Scientist: The target is a TIGR03086 family protein from Thermocrispum, possibly one domain of it: MAGAPGVQSLSGGMELLERAISYTVGTFGAVTPDVLTAATPCREWSVQDLLDHLNDGMSALGEAFDDGWVHVDADLQDRCPLDVLRESARALLAIIAERRAGVPTVDIDGREIAGAVVAVTGALELAVHGWDLAQGCGAPRPLPDGLAADLLRLAPLLVTDEDRPGRFADPVPVPAASSSSDRLLAWLGREP

The starting minibinder is: MSRLEKLLKKKGSFFFYFLYRLLFDSKDKTREEINREQREMEKYIEKVVFPGGPIYYGSFEEE

Here is the predicted structure of the unmutated complex.
């Protein structure tokens, strides 16, 4: 009998996503024109590339939870990527606030995916790439401990060792007293 | 080729590439198998966010 578990995981996933957006928005203030070409911990991406990618993610998440369907047809055209990103983040936060119960399933390429899975995967995406953005801008900003701890616990569901080739480096060793933020980023092959 | 298809294959993305792998892995599965796997993922997520959500110091999946 389907019931409460799906509702609690979706609600928790949406809360996690909201926390991730809040952290990521906090990294936007360091973005200036002179850092747009800088490298980031995402080896193939400049700061500008990362802003474009974050925009794609925000748009997709907004569609998922507003429309119940992801299509990502929009582009930036001639708009400033950072301005669009701020608008997209605000819009997504509003959607989350209005639809706190969330969307049970999201249609992606003709397949139904649990809304909770979309939400937590989105949270990982935004938080880690928000951290990458801060690093690329020269303004390091650790993830909040609670957010990082939750994401670290979710990471084995979302990222496996089979996924690493061609995507990111092997886990980096960290000291025993390392924060959850450092542990998460190091597990993802970054140097915190 | 659609923009969504291109985004789903971006290996640097946790979000898009995870969805791609999930969609790819599901194409030969029955609806019942897909539903069961989604419920197991929901259960895993719920363990992370249950009331009073503990600070988790390790990572592994319970069966």
């Amino acid at each position: 009998m389907a019931g409460a578990p799906g509702v609690q995981s979706l609600s928790g996933g949406m809360e996690l996503l909201e926390r991730a957006i809040s952290y990521t928005v906090g990294t936007f203030g360091a973005v200036t024109p002179d850092v747009l070409t800088a490298a980031t911990p995402c080896r193939e991406w400049s700061v500008q590339d990362l802003l474009d990618h974050l925009n794609d993610g925000m748009s997709a998440l907004g569609e998922a939870f507003d429309d119940g369907w992801v299509h990502v047809d929009a582009d930036l055209q001639d708009r400033c990527p950072l301005d669009v990103l701020r608008e997209s983040a605000r819009a997504l936060l509003a959607i989350i606030a209005e639809r706190r119960a969330g969307v049970p399933t999201v249609d992606i390429d003709g397949r139904e995916i649990a809304g909770a899975v979309v939400a937590v995967t989105g949270a990982l995406e935004l938080a880690v790439h928000g951290w990458d953005l801060a690093q690329g801008c020269g303004a390091p900003r650790p993830l909040p401990d609670g957010l990082a701890a939750d994401l670290l616990r979710l990471a084995p569901l979302l990222v496996t060792d089979e996924d690493r080739p061609g995507r990111f480096a092997d886990p980096v060793p960290v000291p025993a007293a390392s924060s959850s933020s450092d542990r998460l980023l190091a597990w993802l092959g970054r140097e915190p | 080729m659609s923009r969504l298809e291109k985004l789903l294959k971006k290996k640097g993305s946790f979000f898009f590439y995870f969805l791609y792998r999930l969609l790819f892995d599901s194409k030969d599965k029955t609806r019942e198998e897909i539903n069961r796997e989604q419920r197991e993922m929901e259960k895993y997520i719920e363990k992370v966010v249950f009331p009073g959500g503990p600070i988790y110091y390790g990572s592994f999946e319970e069966e």

Colleague: All structures and binding outcomes here are computed predictions, not laboratory measurements.

Scientist: What happens when the binder changes phenylalanine 18 to lysine and proline 54 to alanine?

Colleague: Computed binding is about level, so the starting design remains the incumbent. Lys18 gives up the ring's contact with target Val117 but bonds to Leu158's backbone and pairs with Asp163, perhaps an even trade. Binder position 54 contributes little either way, and the pose shifts.

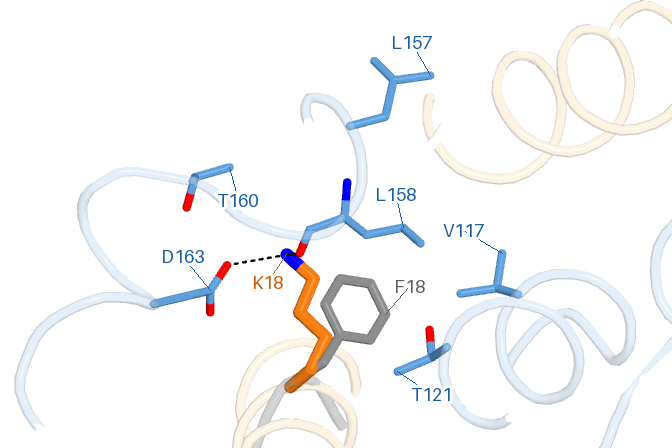
Phenylalanine 18 to lysine near target Val117, Leu158 and Asp163, with the old side chain gray, the new orange and the target blue. Throughout, dashed lines are the polar contacts of just the one model drawn; the text counts only contacts that most of the models share.

Scientist: And arginine 3 to lysine with leucine 23 to isoleucine?

Colleague: That is a predicted gain, and it becomes the incumbent. Lys3 keeps the salt bridge to target Asp56 while reaching Val72 and Ala74's backbone. Ile23 still meets target Arg111 and adds hydrophobic contact with Ile108. Either mutation could be responsible.

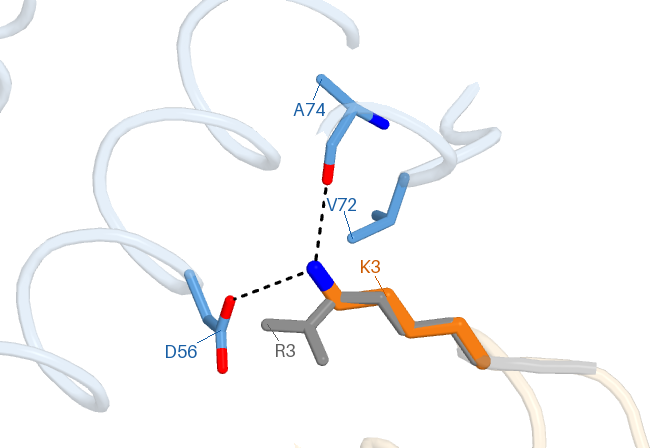
Arginine 3 to lysine, with target Asp56, Val72 and Ala74.

Scientist: What about lysine 11 to proline, in the loop after the first helix?

Colleague: Computed binding goes down. Lys11 rests against target Arg167 and hydrogen-bonds to it through its backbone, whereas proline only grazes it. The pose moves and binder Ser13 loses its bond to target Glu125, so proline may constrain this loop unfavorably.

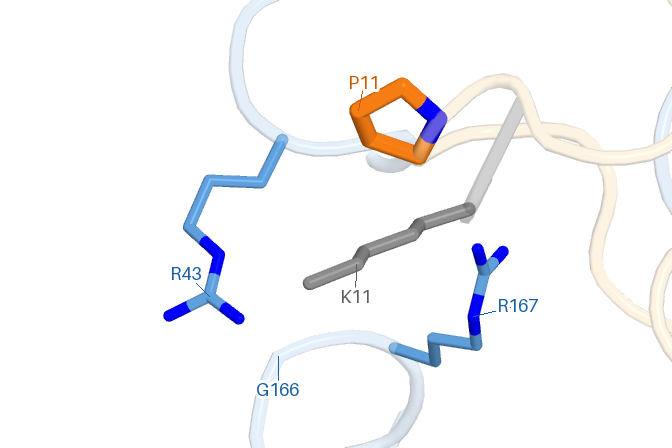
Lysine 11 to proline, with target Gly166 and Arg167.

Scientist: Leucine 4 to methionine, in the first helix?

Colleague: It is predicted to be tolerated, with no gain, so leucine stays. Leu4 touches target Val70 and Asp109, while methionine lies along Val70, His71 and Val72. One hydrophobic side chain seems to serve as well as the other.

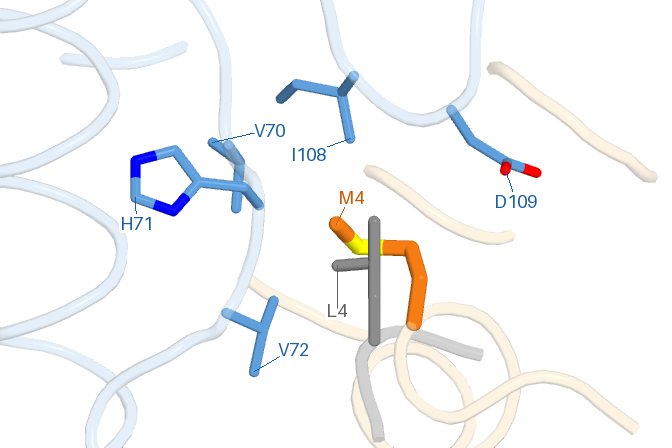
Leucine 4 to methionine, with target Val70, His71, Val72 and Asp109.

Scientist: How about phenylalanine 15 to tyrosine with valine 49 to aspartate?

Colleague: That is a large predicted loss, leaving no reliable pose. In the incumbent, Phe15 sits among target Leu61, Val118 and Thr121, and Val49 lies against target Gly12 and Glu15. Burying a hydroxyl could be costly, as could putting an acid beside that glutamate.

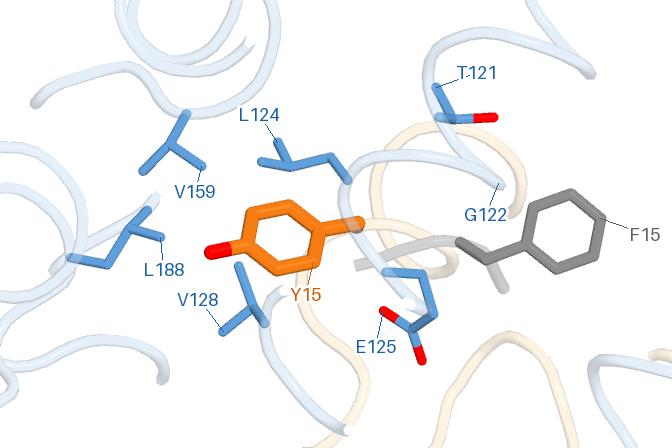
Phenylalanine 15 to tyrosine, with target Thr121, Leu124 and Glu125.

Scientist: And glycine 12 to methionine with valine 49 to histidine?

Colleague: Computed binding drops sharply, and the binder cannot be placed with confidence. Binder Gly12 had made a backbone hydrogen bond to target His129. Both designs replacing Val49 fare badly, hinting that its site prefers something small and nonpolar, but neither isolates that mutation.

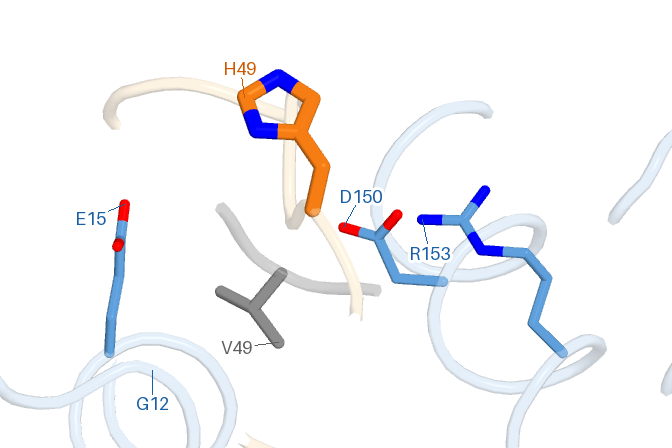
Valine 49 to histidine, with target Gly12 and Glu15.

Scientist: What does phenylalanine 14 to proline do, at the start of the second helix?

Colleague: It is expected to enhance affinity, and this design becomes the incumbent. Phe14 fills a pocket including target Leu124, Val128, Val159 and Leu188, whereas proline touches only Phe168. But binder Phe15 now moves into that pocket, so it stays filled. Proline often suits a helix's first turn and may favor this arrangement.

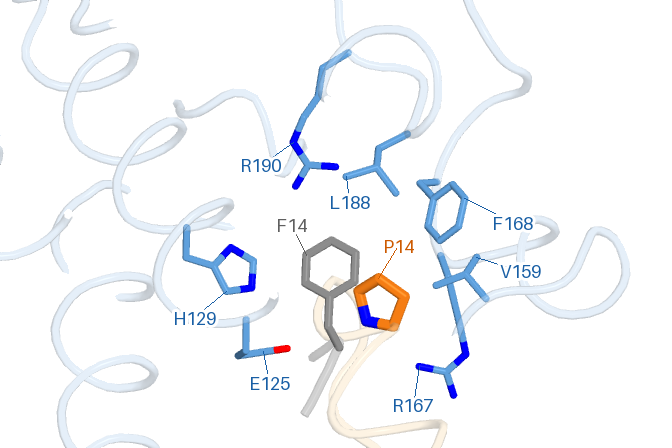
Phenylalanine 14 to proline, with target Val159, Phe168 and Leu188.

Scientist: Phenylalanine 16 to tyrosine, together with glutamate 46 to lysine?

Colleague: The pair is predicted to be very damaging. Tyr16 keeps the ring's contacts with target His53, Gly57, Thr121 and Glu125, while Lys46 loses glutamate's hydrogen bond to the backbone of target Gly12. That bond may matter, though the added hydroxyl could also carry a cost.

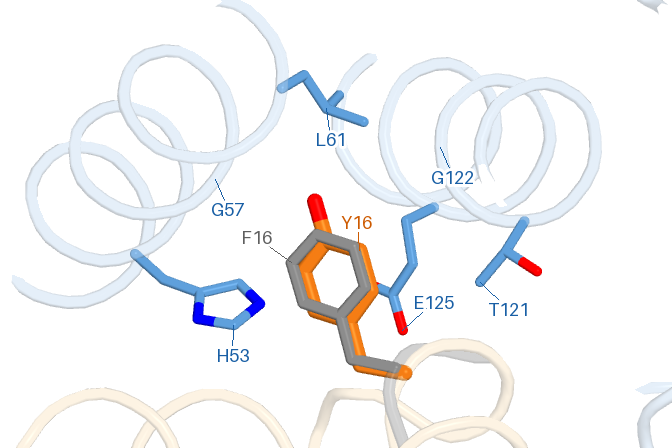
Phenylalanine 16 to tyrosine, with target His53, Gly57, Thr121 and Glu125.

Scientist: What about leucine 4 to glutamate and tyrosine 44 to leucine?

Colleague: Computed binding goes far down. Leu4's packing against target Val72, Ile108 and Asp109 gives way to a negative charge near that aspartate. In the third helix, Leu44 retains target Leu157 but loses Leu154. The pose shifts, and repulsion and thinner packing could both contribute.

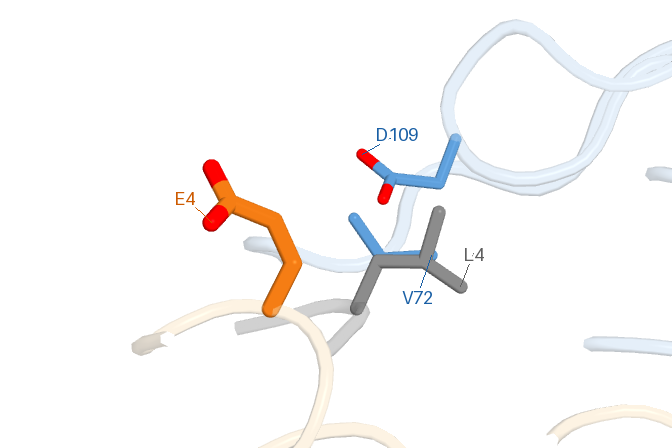
Leucine 4 to glutamate near target Val72 and Asp109, with the old binder overlaid on the new pose.

Scientist: And phenylalanine 15 to valine with leucine 22 to lysine?

Colleague: They are expected to reduce affinity. Valine reaches just target Leu124 and Phe168, probably underfilling the pocket that Phe15 occupies. Lys22 also abandons leucine's hydrophobic contact with target Ile113, so the blame may be shared.

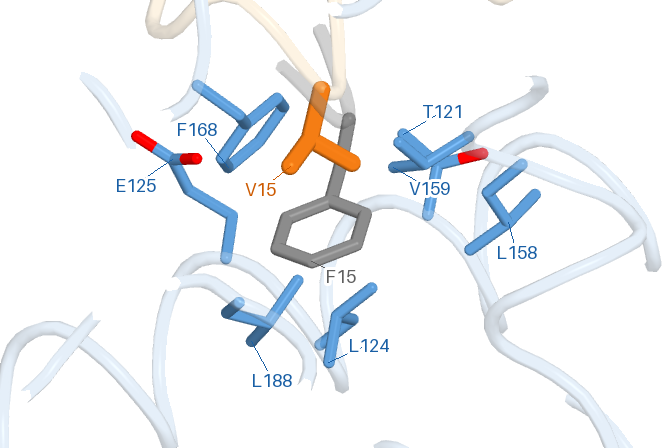
Phenylalanine 15 to valine, with target Leu124, Val159, Phe168 and Leu188.

Scientist: How do phenylalanine 24 to glutamate and serine 26 to asparagine fare?

Colleague: Computed binding is essentially unchanged, and the incumbent stands. Glu24 loses the ring's contact with target Asp109, and loop position 26 goes from brushing target Arg111 to brushing Ile113. Binder Lys3 gains contacts around target Glu63, possibly offsetting losses elsewhere.

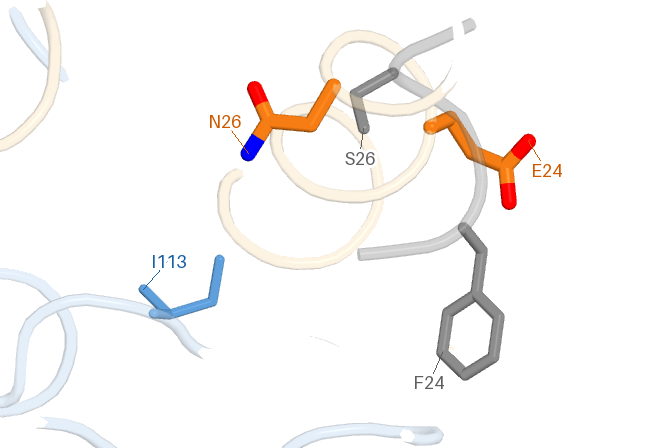
Serine 26 to asparagine and phenylalanine 24 to glutamate, with target Ile113 and the old binder overlaid on the new pose.

Scientist: What if serine 26 to asparagine comes with glycine 12 to lysine?

Colleague: Computed binding goes up, giving a new incumbent. Asn26 hydrogen-bonds to target Arg111, which serine only skims. Lys12 loses glycine's backbone bond to target His129 and scarcely reaches Trp45. The new bond may help, but asparagine brought no gain alongside Glu24, so credit remains uncertain.

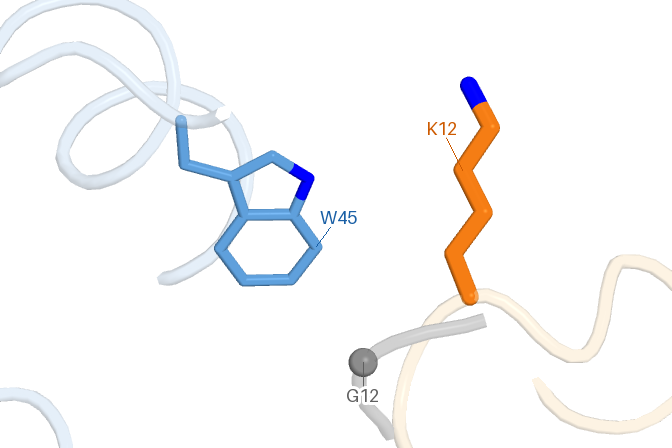
Glycine 12 to lysine near target Trp45, with the old binder overlaid on the new pose.

Scientist: Leucine 22 to phenylalanine, on its own?

Colleague: That is a predicted loss. Both side chains lean on target Ile113, so the larger ring finds no new partner. Binder Tyr17 loses touch with target Asp163, but the contacts offer no clear explanation.

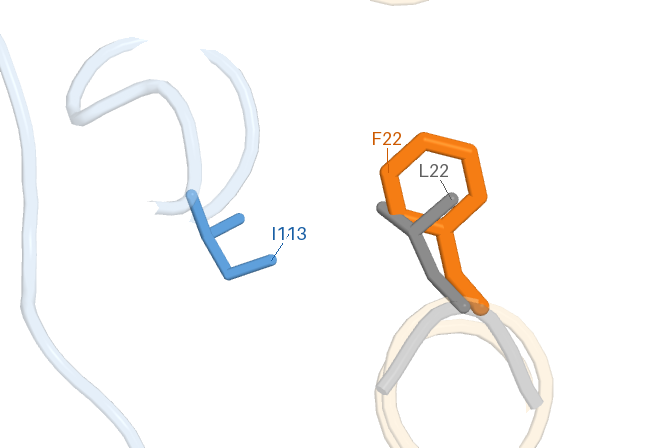
Leucine 22 to phenylalanine, with target Ile113.

Scientist: And arginine 31 to glutamine with glutamate 42 to isoleucine, in the third helix?

Colleague: The combination is predicted to be damaging. Gln31 removes a positive charge near target Arg111 and bonds to Glu112's backbone, which looks helpful. However, Ile42 has only glancing contact with target Ala114, where glutamate sat against it, and binder Leu19 and Leu22 lose hydrophobic contacts. Those losses may outweigh the relief.

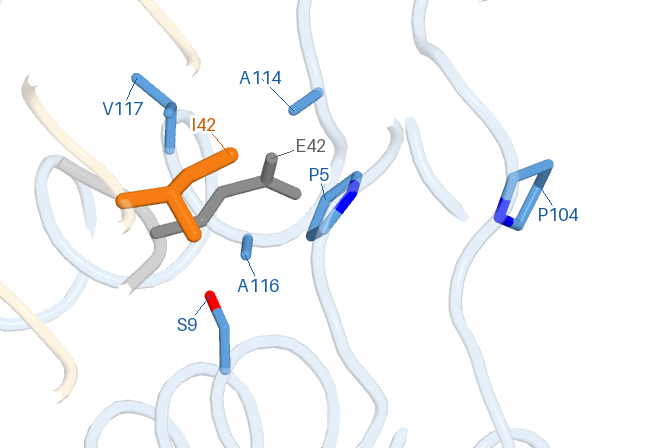
Glutamate 42 to isoleucine, with target Ser9, Ala114 and Val117.

Scientist: What about isoleucine 45 to methionine?

Colleague: It is expected to reduce affinity greatly. Ile45 fits against target Gly12, Ala116 and Val120, while methionine keeps Val120 and turns toward Val117 and Leu154. Neighboring binder Tyr44 loses target Leu154 and its bond to Arg153's backbone. A compact, branched shape seems to matter here.

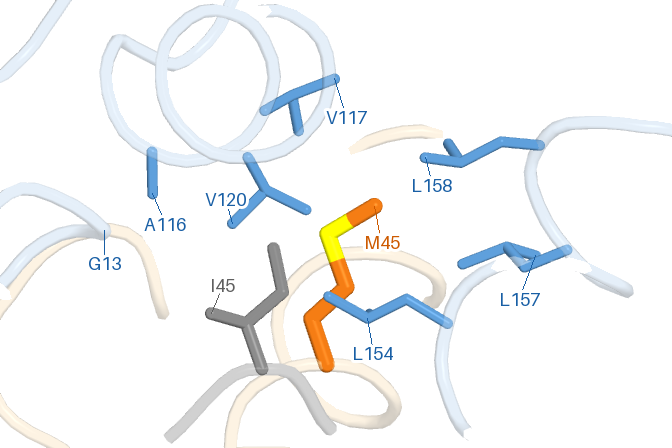
Isoleucine 45 to methionine, with target Ala116, Val117, Val120 and Leu154.

Scientist: Serine 13 to isoleucine, just before the second helix?

Colleague: Computed binding falls. Serine hydrogen-bonds to target Glu125, whereas isoleucine has no hydroxyl to offer and only grazes Arg167. Losing that polar anchor is a plausible cause.

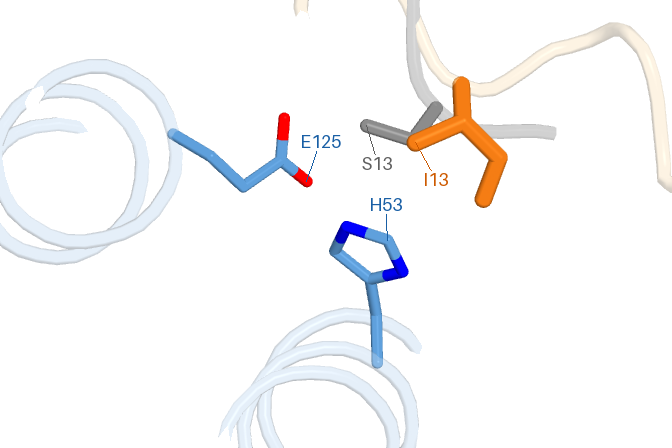
Serine 13 to isoleucine, with target His53 and Glu125.

Scientist: What happens when lysine 11 to proline joins arginine 31 to glutamine?

Colleague: The result is a predicted loss. Position 11 now has no stable target contact with either residue, and Gln31 removes the like charge near target Arg111 without finding a partner. The contacts don't explain it, though both mutations also appear in earlier losses.

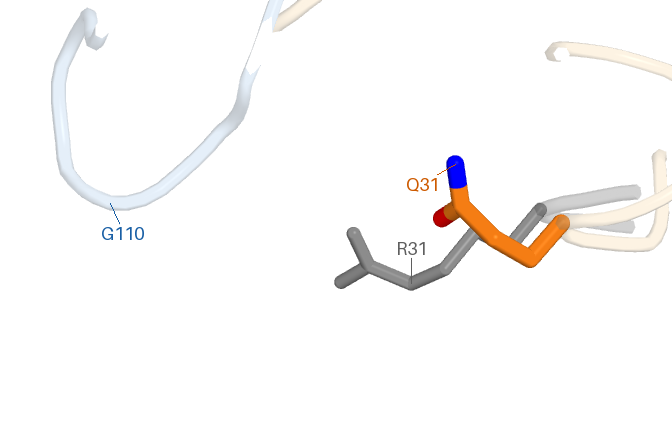
Arginine 31 to glutamine, with target Gly110.

Scientist: And glutamate 5 to arginine with valine 48 to arginine?

Colleague: Computed binding goes down steeply. Arg5 turns a like-charge encounter with target Asp109 into a salt bridge. But Val48 nestles against target Asp150, Arg153 and Leu154, and its replacement hardly reaches even Arg153. Lost packing there probably dominates, although neither mutation is isolated.

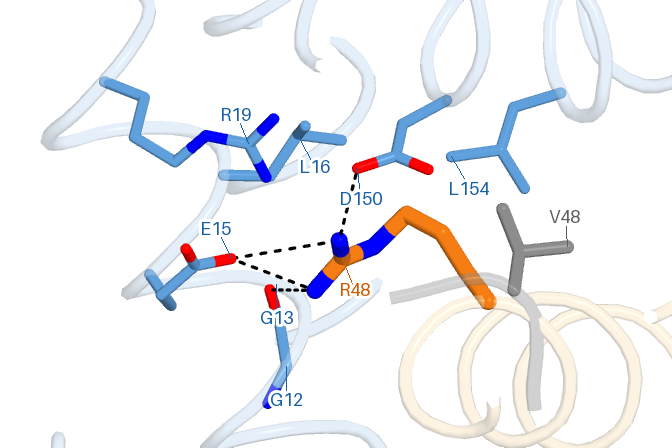
Valine 48 to arginine, with target Glu15, Asp150 and Leu154.

Scientist: Which design comes out best overall?

Colleague: The incumbent carrying arginine 3 to lysine, glycine 12 to lysine, phenylalanine 14 to proline, leucine 23 to isoleucine and serine 26 to asparagine. It is a large predicted gain over the start, with a confidently modelled interface.

Its sequence is: MSKLEKLLKKKKSPFFYFLYRLIFDNKDKTREEINREQREMEKYIEKVVFPGGPIYYGSFEEE

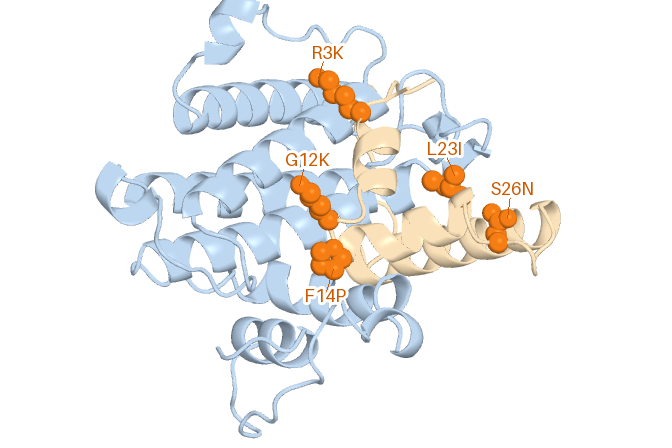
The final complex, with the target pale blue, the binder pale orange and side chains that differ from the start as orange spheres.

Scientist: So what does this target want from a binder?

Colleague: The predictions favor two packed helices supported by polar anchors. On the binder's second helix, they favor Pro14 followed by a large hydrophobic ring, Phe15, in the target pocket around Leu124, Val128, Phe168 and Leu188. Binder Phe16 covers target Thr121 and Glu125, while aliphatic Leu22 and Ile23 meet target Ile113.

On the third helix, they favor Tyr44 against target Leu154 and Leu157, with compact, branched Ile45, Val48 and Val49 nearby. Binder position 4 suits a hydrophobic residue. The anchors include binder Ser13 to target Glu125, Asn26 to target Arg111, and Glu46 to the backbone of target Gly12.

The clearest things to avoid are proline at binder position 11, isoleucine at 13, phenylalanine at 22 and methionine at 45. Paired mutations also caution against shrinking Phe15, adding hydroxyls at 15 or 16, and putting charges at 4, 48 or 49. In these predictions, improving a charge interaction does not rescue a design that also loses close packing.